# Swapping side chains on a minibinder for a MoaD/ThiS family protein

The target is a MoaD/ThiS family protein from Lentisphaera, possibly a single domain of it.

Target sequence: MAHKVKLWGQLKHIAGEEYVEVSGAKTVKELVFHLAEQKTEISEMLLVDGQPNPSILVFVNDNQHLWENPTELQESDAITLMSPIAGG

Starting design: SAKFERQLRKGQAMVAEYKELFEKPGNFDKYIGSFRDNLQDYAKDMAEALGLDKDEVLDIANDVVDKMINKGMSIEAAFDEFIDRVKTLAGLN

Backbone model:
């Protein structure tokens, strides 16, 4: 199962891509880990202490993902990530 | 419309995060560039969702950020103006 993850703002600029394809993620948490492995230049924005950075906003089909109430991803889900806090 | 409402909620979540950041001294100068970048991408998503011209919606985004920088407009007032102008452009008033 693969998702084209849309990046906004500084995530997009630092990664150098608007869309990054992420394979094998069944949850938003796994998707963030896989993205951090594929795009090491944004890893420090995506992860804090080895876990997803709670400051990253994740939208699944334009609905905000709630870290306290995670849901499983489906193949057709559209994913967007943004960081309000730039890496600098 | 359902497409507009989804984009509105997404923008509100973004604004809520930045409102918290901007409350601390020095954070406006530190993060206003990041806000501009994210609002521009939000504007493109909004334009696509509503079938609007991306450049026109981007112009609105840049105008409201300029008012925040040059006129001290609050992020809430800036976002409300952005939404009002987008609704007018889309004929949703």
């Amino acid at each position: 199962m693969a998702h084209k993850v849309k990046l906004w703002g500084q995530l997009k600029h630092i990664a150098g891509e608007e869309y990054v394809e992420v394979s094998g993620a069944k949850t938003v948490k796994e998707l963030v880990f896989h993205l951090a492995e594929q795009k090491t230049e944004i890893s420090e924005m995506l992860l804090v202490d080895g876990q997803p950075n709670p400051s990253i906003l994740v939208f699944v089909n334009d609905n905000q993902h709630l870290w306290e109430n995670p849901t499983e991803l489906q193949e057709s889900d559209a994913i967007t990530l943004m960081s309000p806090i730039a890496g600098g | 419309s359902a497409k507009f409402e989804r984009q509105l909620r997404k923008g509100q979540a973004m604004v809520a995060e930045y409102k918290e950041l901007f409350e601390k001294p020095g954070n406006f100068d530190k993060y206003i560039g990041s806000f501009r970048d994210n609002l521009q991408d939000y504007a493109k998503d909004m334009a696509e969702a509503l079938g609007l011209d991306k450049d026109e919606v981007l112009d609105i985004a840049n105008d409201v950020v300029d008012k925040m920088i040059n006129k001290g407009m609050s992020i809430e007032a800036a976002f409300d103006e952005f939404i009002d102008r987008v609704k007018t452009l889309a004929g949703l008033n």

All structures and changes in binding described here are computed, and none has been checked by experiment.

The 93-residue binder meets the target with two helices. Helix 1 sets Lys10 against the target's Trp8, Phe59 and Asp62, Met14 against its Met82, and Tyr18 and Leu21 against its Pro84. On helix 2, Ser34, Asn38 and Asp41 hydrogen-bond to the target's backbone, while Tyr42 and Asp45 lie against the target's Trp8.

Every swap is in the binder. Each mutant is made from, and compared with, the parent, meaning the best design so far.

## R9V, M14L and D45E

Problem: What happens when R9V and M14L in helix 1 join D45E in helix 2?

Solution: The mutant is predicted to bind much worse. Val9 loses a marginal contact, and Leu14 still meets target Met82. The longer Glu45 keeps the salt bridge to target Lys6, but loses the hydrogen bond to target Trp8 and approaches the like-charged target Asp62, a plausible part of the cost.

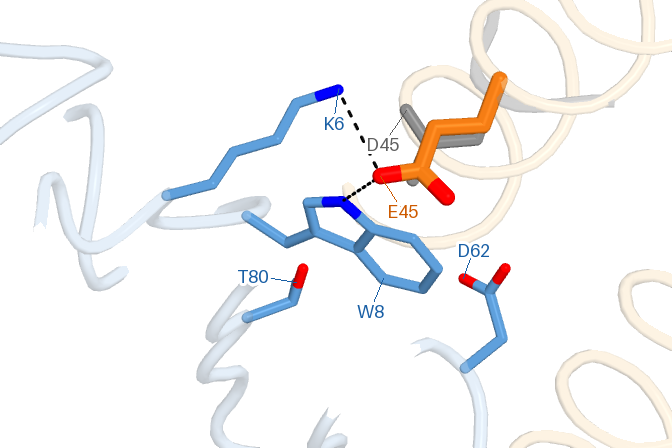
D45E beside target Lys6, Trp8 and Asp62, with the old side chain gray, the new one orange and target residues blue. These views use one predicted model apiece and draw its polar contacts as dashes; only those that persist from model to model count as bonds in the text.

## E17A

Problem: How does trimming helix 1 with E17A affect binding?

Solution: The modelled interface improves, and this mutant becomes the parent. Glu17 lies against target Leu57 and Pro84, whereas Ala17 touches only the proline here. Removing a charge from this nonpolar patch probably outweighs the lost contact.

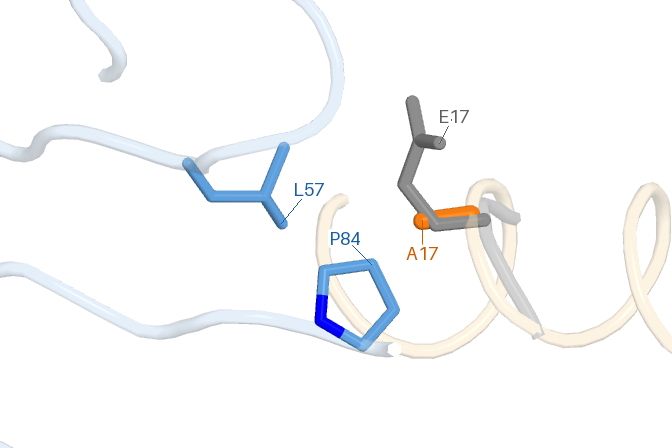
E17A beside target Leu57 and Pro84.

## K10I, N38W and D41W

Problem: What comes of K10I in helix 1 with N38W and D41W in helix 2?

Solution: A far weaker binder is expected, and it cannot be placed reliably on the target. The swaps remove groups that form salt bridges to target Asp62 and Lys12 and hydrogen bonds to the target's backbone. Two tryptophans may also crowd the site.

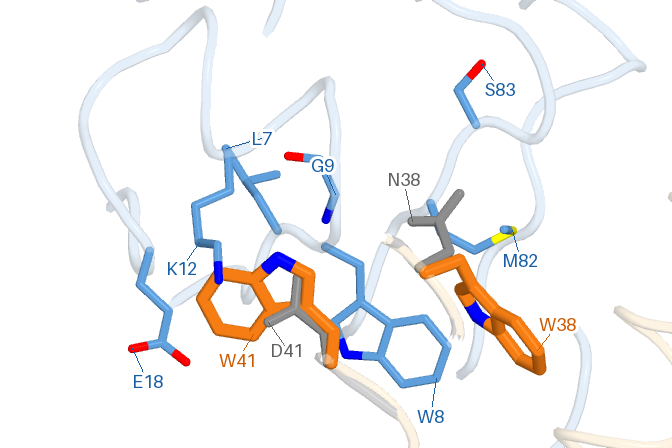
D41W and N38W laid onto the parent's pose, near target Trp8, Gly9 and Met82.

## K10L, S34E and N38E

Problem: How does K10L fare alongside S34E and N38E in helix 2?

Solution: Predicted binding is again much worse, with no dependable pose. Leucine cannot pair with target Asp62. Glutamates also cannot donate hydrogen bonds to backbone carbonyls, as Ser34 and Asn38 probably do around target Ser83 and Pro84.

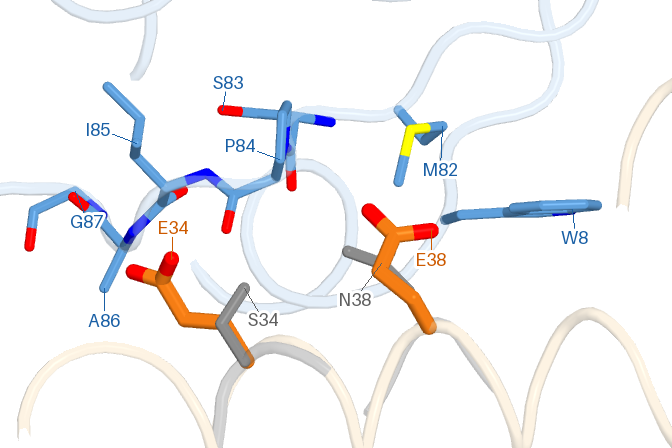
N38E and S34E laid onto the parent's pose, near target Met82, Ser83 and Pro84.

## D41S, Y42F and K44E

Problem: What do D41S, Y42F and K44E do together on helix 2?

Solution: This mutant is predicted to bind better and becomes the parent. Ser41 gives up the salt bridge to target Lys12 but keeps its bond to the target's Gly9 backbone, and Phe42 stays against target Trp8. Glu44 turns repulsion from that lysine into a salt bridge, though it sits near target Glu18. The charge reversal may help, but its share is not isolated.

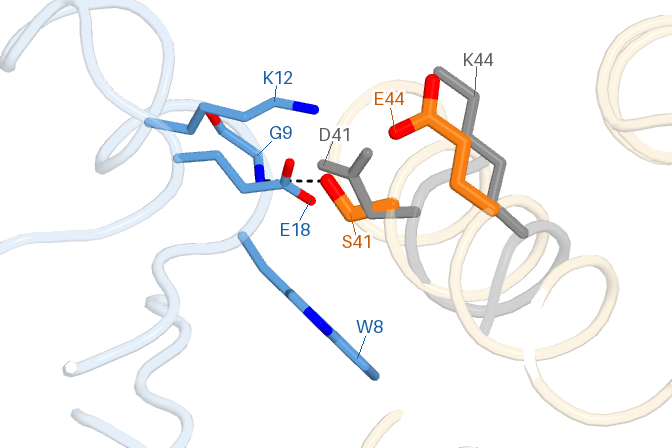
D41S and K44E beside target Trp8, Gly9, Lys12 and Glu18.

## N38L

Problem: What follows from N38L alone, in helix 2?

Solution: The modelled interface deteriorates sharply. Leu38 touches target Trp8 and Met82 but loses the hydrogen bond to the target's Ser83 backbone, and binder Met14 leaves the tryptophan. Although similar in size, leucine probably leaves a covered backbone group without a partner.

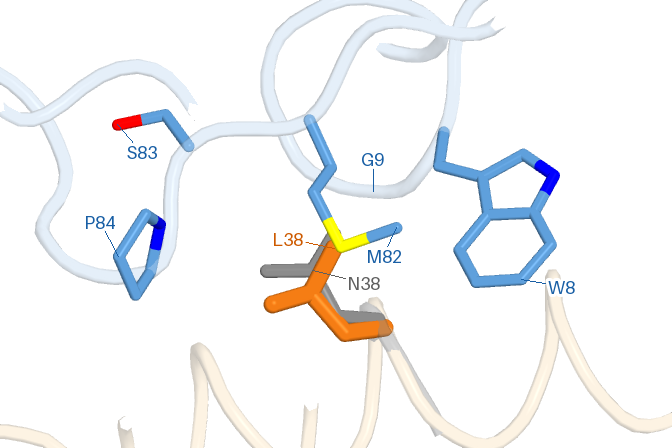
N38L beside target Trp8, Met82 and Ser83.

## R9Y, S41K and E48I

Problem: How does R9Y in helix 1 combine with S41K and E48I in helix 2?

Solution: The trio is predicted to be very harmful, leaving the pose uncertain. In the parent, Arg9 hydrogen-bonds to target Asn63 and Glu48 pairs with target Lys6. Besides removing these side chains, the swaps put a long, positive Lys41 near target Lys12, which may repel it.

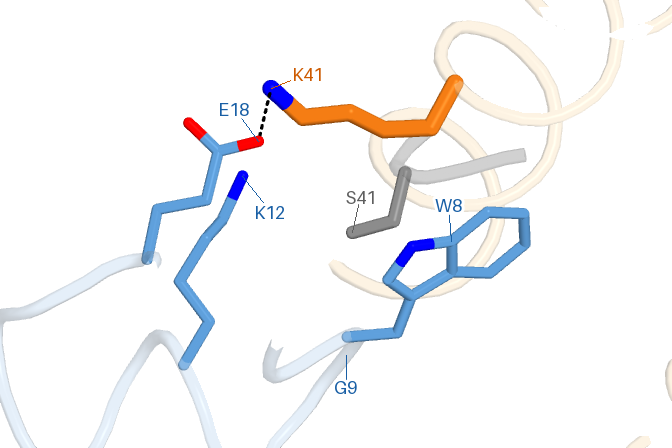
S41K near target Trp8, Gly9 and Lys12.

## R6E, S34D and E44Q

Problem: What results from R6E in helix 1 with S34D and E44Q in helix 2?

Solution: The mutant is expected to be a weaker binder. Salt bridges to target Asp62 and Lys12 disappear, and Glu6 now faces that aspartate with a like charge. Asp34 bonds to the target's backbone at Ile85 instead of Pro84, while binder Tyr18 and Asn38 lose backbone bonds. Any of these could contribute.

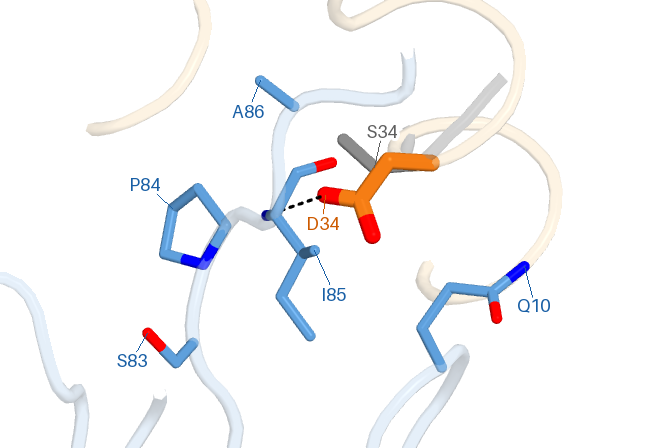
S34D beside target Ser83, Pro84 and Ile85.

## Y31D

Problem: Does Y31D in helix 2 change binding?

Solution: The swap is predicted to be harmless but no gain, so the parent stays. Tyr31 rests on target Ile85, while Asp31 finds no lasting partner. The ring seems dispensable, or is offset by binder Asn38 regaining a bond to the target's Gly9 backbone.

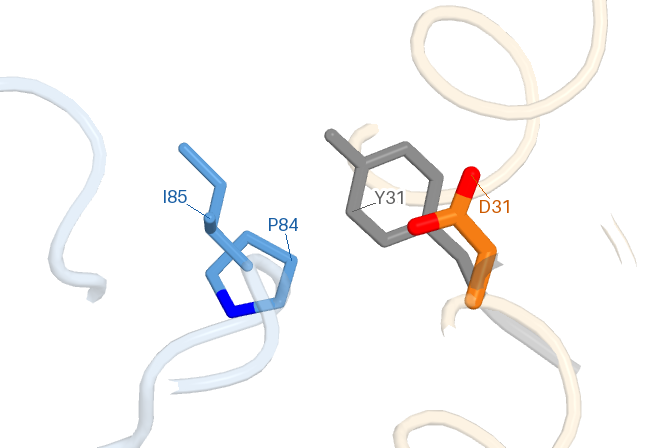
Y31D near target Pro84 and Ile85.

## Q12R, K24I and Y31D

Problem: What if Y31D comes with Q12R in helix 1 and K24I in a loop?

Solution: The combination is predicted to be helpful and becomes the parent. Asp31 now hydrogen-bonds to the target's backbone at Ala86, and binder Ser34 and Asn38 add bonds at target Ser83 and Gly9. Positions 12 and 24 have no steady target contact before or after. Since Y31D alone makes no difference, they may act indirectly, in a way the contacts do not explain.

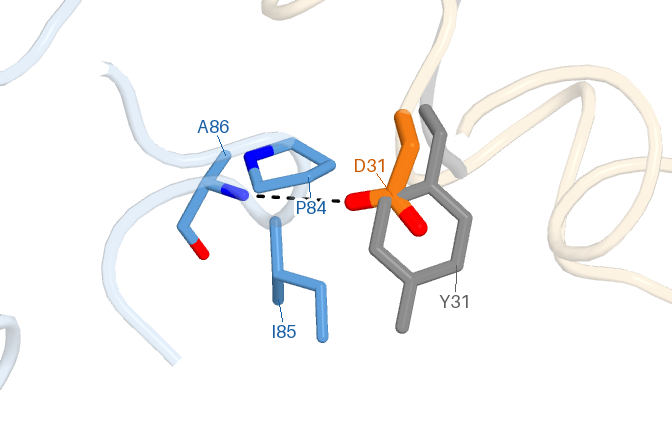
Y31D near target Pro84, Ile85 and Ala86.

## R6K, K10R and Y18F

Problem: How do the conservative swaps R6K, K10R and Y18F in helix 1 fare?

Solution: They are predicted to make binding much worse. Lys6 still touches target Asp62, but Arg10 trades the salt bridge to it for a hydrogen bond to target Thr80. Phe18 lacks the hydroxyl that bonds to the target's Pro84 backbone. Similar side chains can apparently miss precise polar contacts.

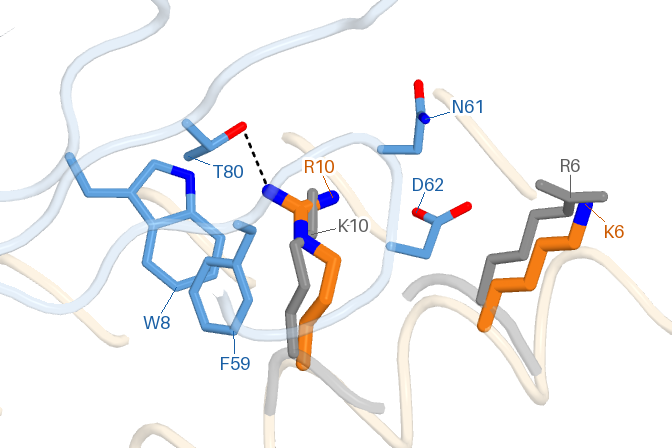
K10R and R6K beside target Trp8, Phe59, Asp62 and Thr80.

## L21T

Problem: What is the effect of L21T in helix 1?

Solution: Predicted binding is worse. Leu21 spans target Pro84 and Ile85, but the shorter Thr21 reaches only the isoleucine. Binder Tyr18 also loses its hold on the proline, suggesting that leucine helps seat its neighbour.

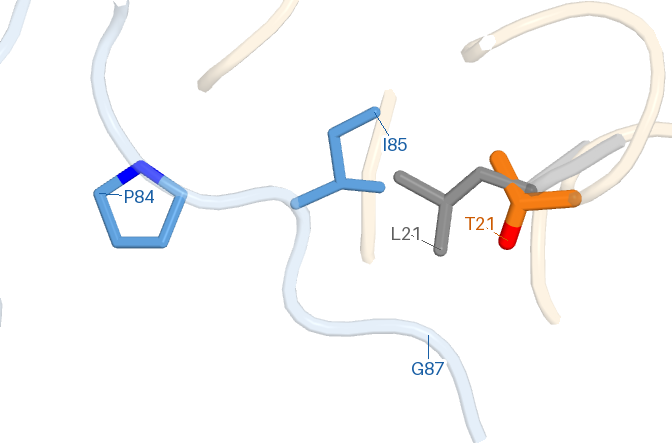
L21T beside target Pro84 and Ile85.

## F42R

Problem: How does helix 2 respond to F42R?

Solution: The mutant is expected to be a much weaker binder, and no trustworthy pose emerges. Phe42 lies against target Trp8, as tyrosine does at the start. Arginine probably forces a charge into a place suited to an aromatic ring.

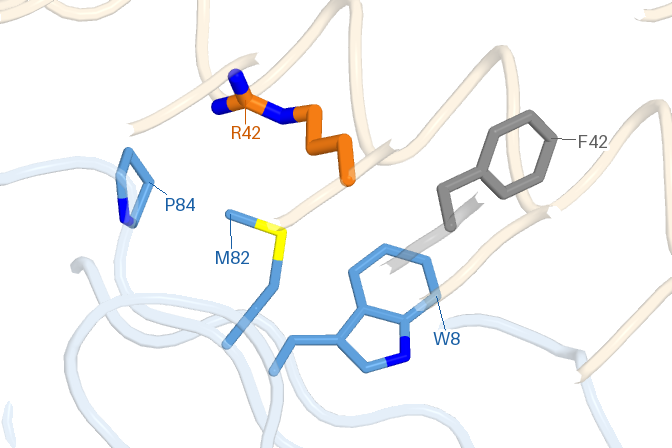
F42R laid onto the parent's pose, near target Trp8, Met82 and Pro84.

## E48M

Problem: What does E48M in helix 2 do?

Solution: Predicted binding is about the same, and the parent is kept. In this parent Glu48 only grazes target Lys6, and Met48 makes no lasting contact, so there seems little to lose.

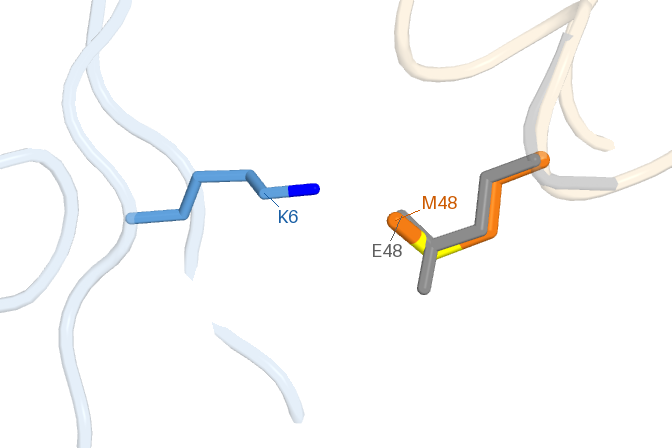
E48M near target Lys6.

## K10G, N38Q and F42H

Problem: What happens with K10G in helix 1 plus N38Q and F42H in helix 2?

Solution: Much worse binding is predicted, with no reliable placement. Glycine removes the side chain that reaches target Asp62, glutamine may overshoot Asn38's backbone partners, and histidine offers target Trp8 a more polar ring. Their separate costs are unknown.

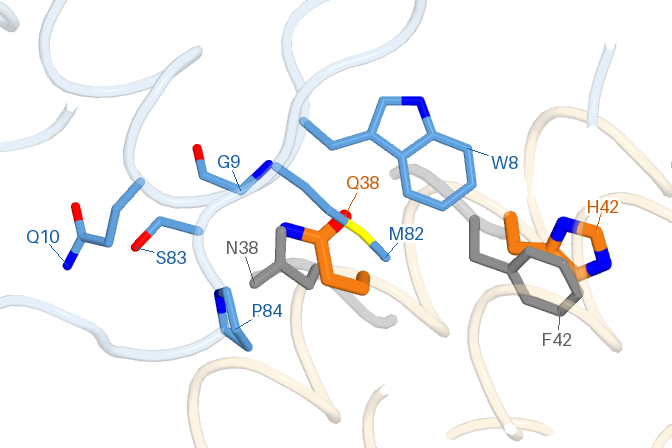
N38Q and F42H near target Trp8, Gly9, Met82 and Ser83.

## K10M

Problem: How does K10M fare by itself in helix 1?

Solution: It is predicted to be very harmful. Met10 keeps lysine's packing against target Trp8, Phe59 and Asp62 and adds target Thr80, but cannot form the salt bridge. Binder Asp45 also loses packing on the tryptophan. A similar shape apparently cannot replace lysine's charged tip.

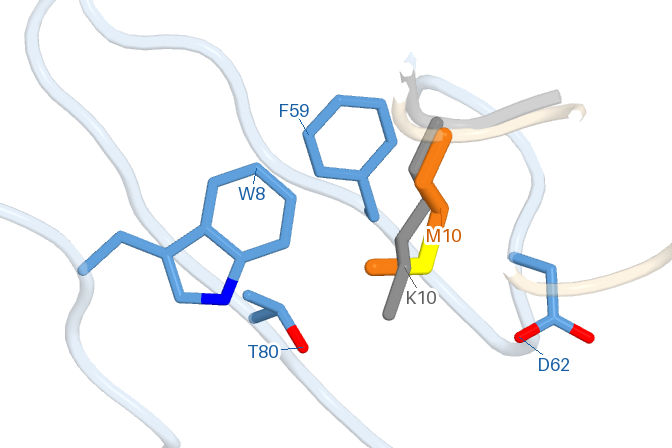
K10M beside target Trp8, Phe59, Asp62 and Thr80.

## D37F

Problem: What comes of placing a ring on helix 2 with D37F?

Solution: The modelled interface is no better or worse, so the swap is not kept. Phe37 retains Asp37's contacts with target Gly9 and His13 and adds target Gln10. This spot seems to accept bulk without rewarding it.

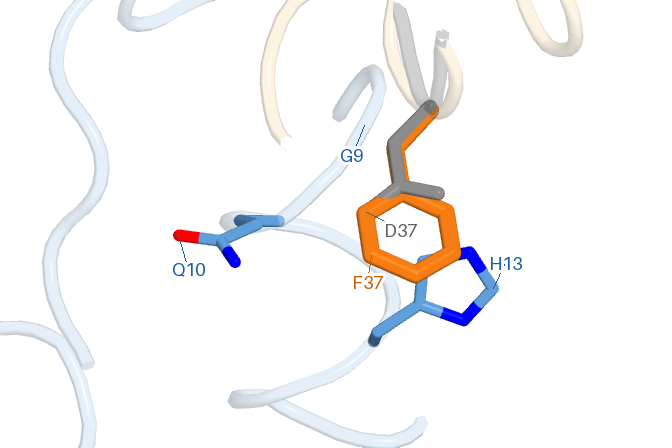
D37F beside target Gly9, Gln10 and His13.

## M14I, L21M and D31F

Problem: How do M14I and L21M in helix 1 work with D31F in helix 2?

Solution: A much weaker binder is expected. Ile14 still meets target Trp8 and Met82, but Met21 loses target Ile85. Phe31 touches that isoleucine while giving up the bond to target Ala86. Binder Ser34 and Asn38 also lose backbone bonds, so the damage may be spread out.

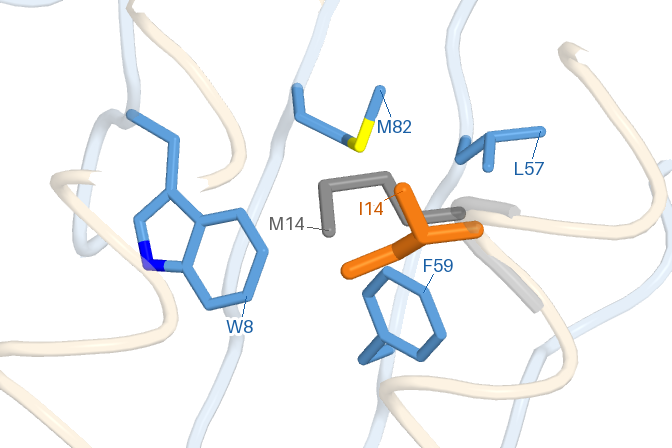
M14I beside target Trp8, Leu57, Phe59 and Met82.

## R6Y, Y18L and S34I

Problem: What follows from R6Y and Y18L in helix 1 with S34I in helix 2?

Solution: The modelled interface deteriorates greatly. Tyr6 gains a bond to the target's Asn61 backbone, but Leu18 and Ile34 lack the hydroxyls that bond to target Ser83 and Pro84. Their nonpolar contacts along this stretch probably cannot make up the loss.

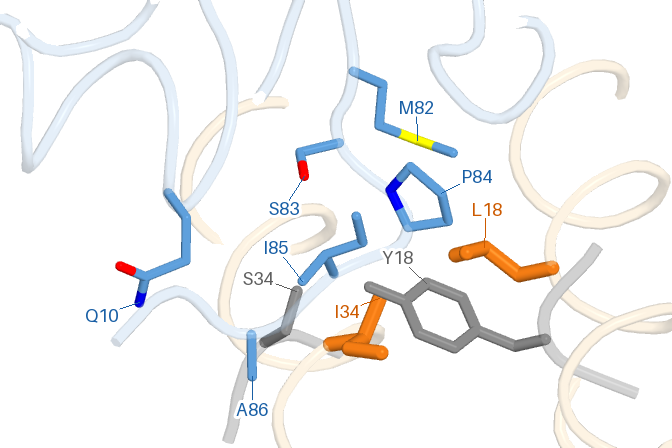
S34I and Y18L beside target Met82, Ser83, Pro84, Ile85 and Ala86.

## The final design and what the target wants

The best design carries Q12R, E17A, K24I, Y31D, D41S, Y42F and K44E. It is predicted to bind far better than the start, with a confidently modelled interface.

Final design: SAKFERQLRKGRAMVAAYKELFEIPGNFDKDIGSFRDNLQSFAEDMAEALGLDKDEVLDIANDVVDKMINKGMSIEAAFDEFIDRVKTLAGLN

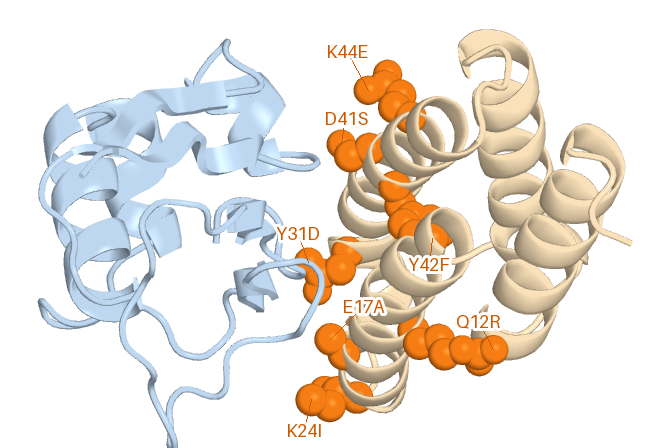
The final complex, with the target pale blue, the binder pale orange and side chains that differ from the start as orange spheres.

The predictions favor nonpolar packing combined with well-placed polar groups. Single swaps give the clearest support for binder Lys10 pairing with target Asp62, Asn38 bonding to the target's backbone, and aromatic Phe42 against target Trp8. Near target Pro84, they favor a small, uncharged Ala17 and the nonpolar reach of Leu21.

Combined swaps suggest, less firmly, keeping hydroxyls at binder positions 18 and 34 for the target's backbone, a small serine at 41, and acids at 44 and 45 facing target Lys12 and Lys6. Binder positions 31, 37 and 48 appear more tolerant.

The predictions argue against trading the key salt bridge or backbone hydrogen bonds for extra nonpolar contact, putting a charge at binder position 42, or facing target Asp62 with an acid.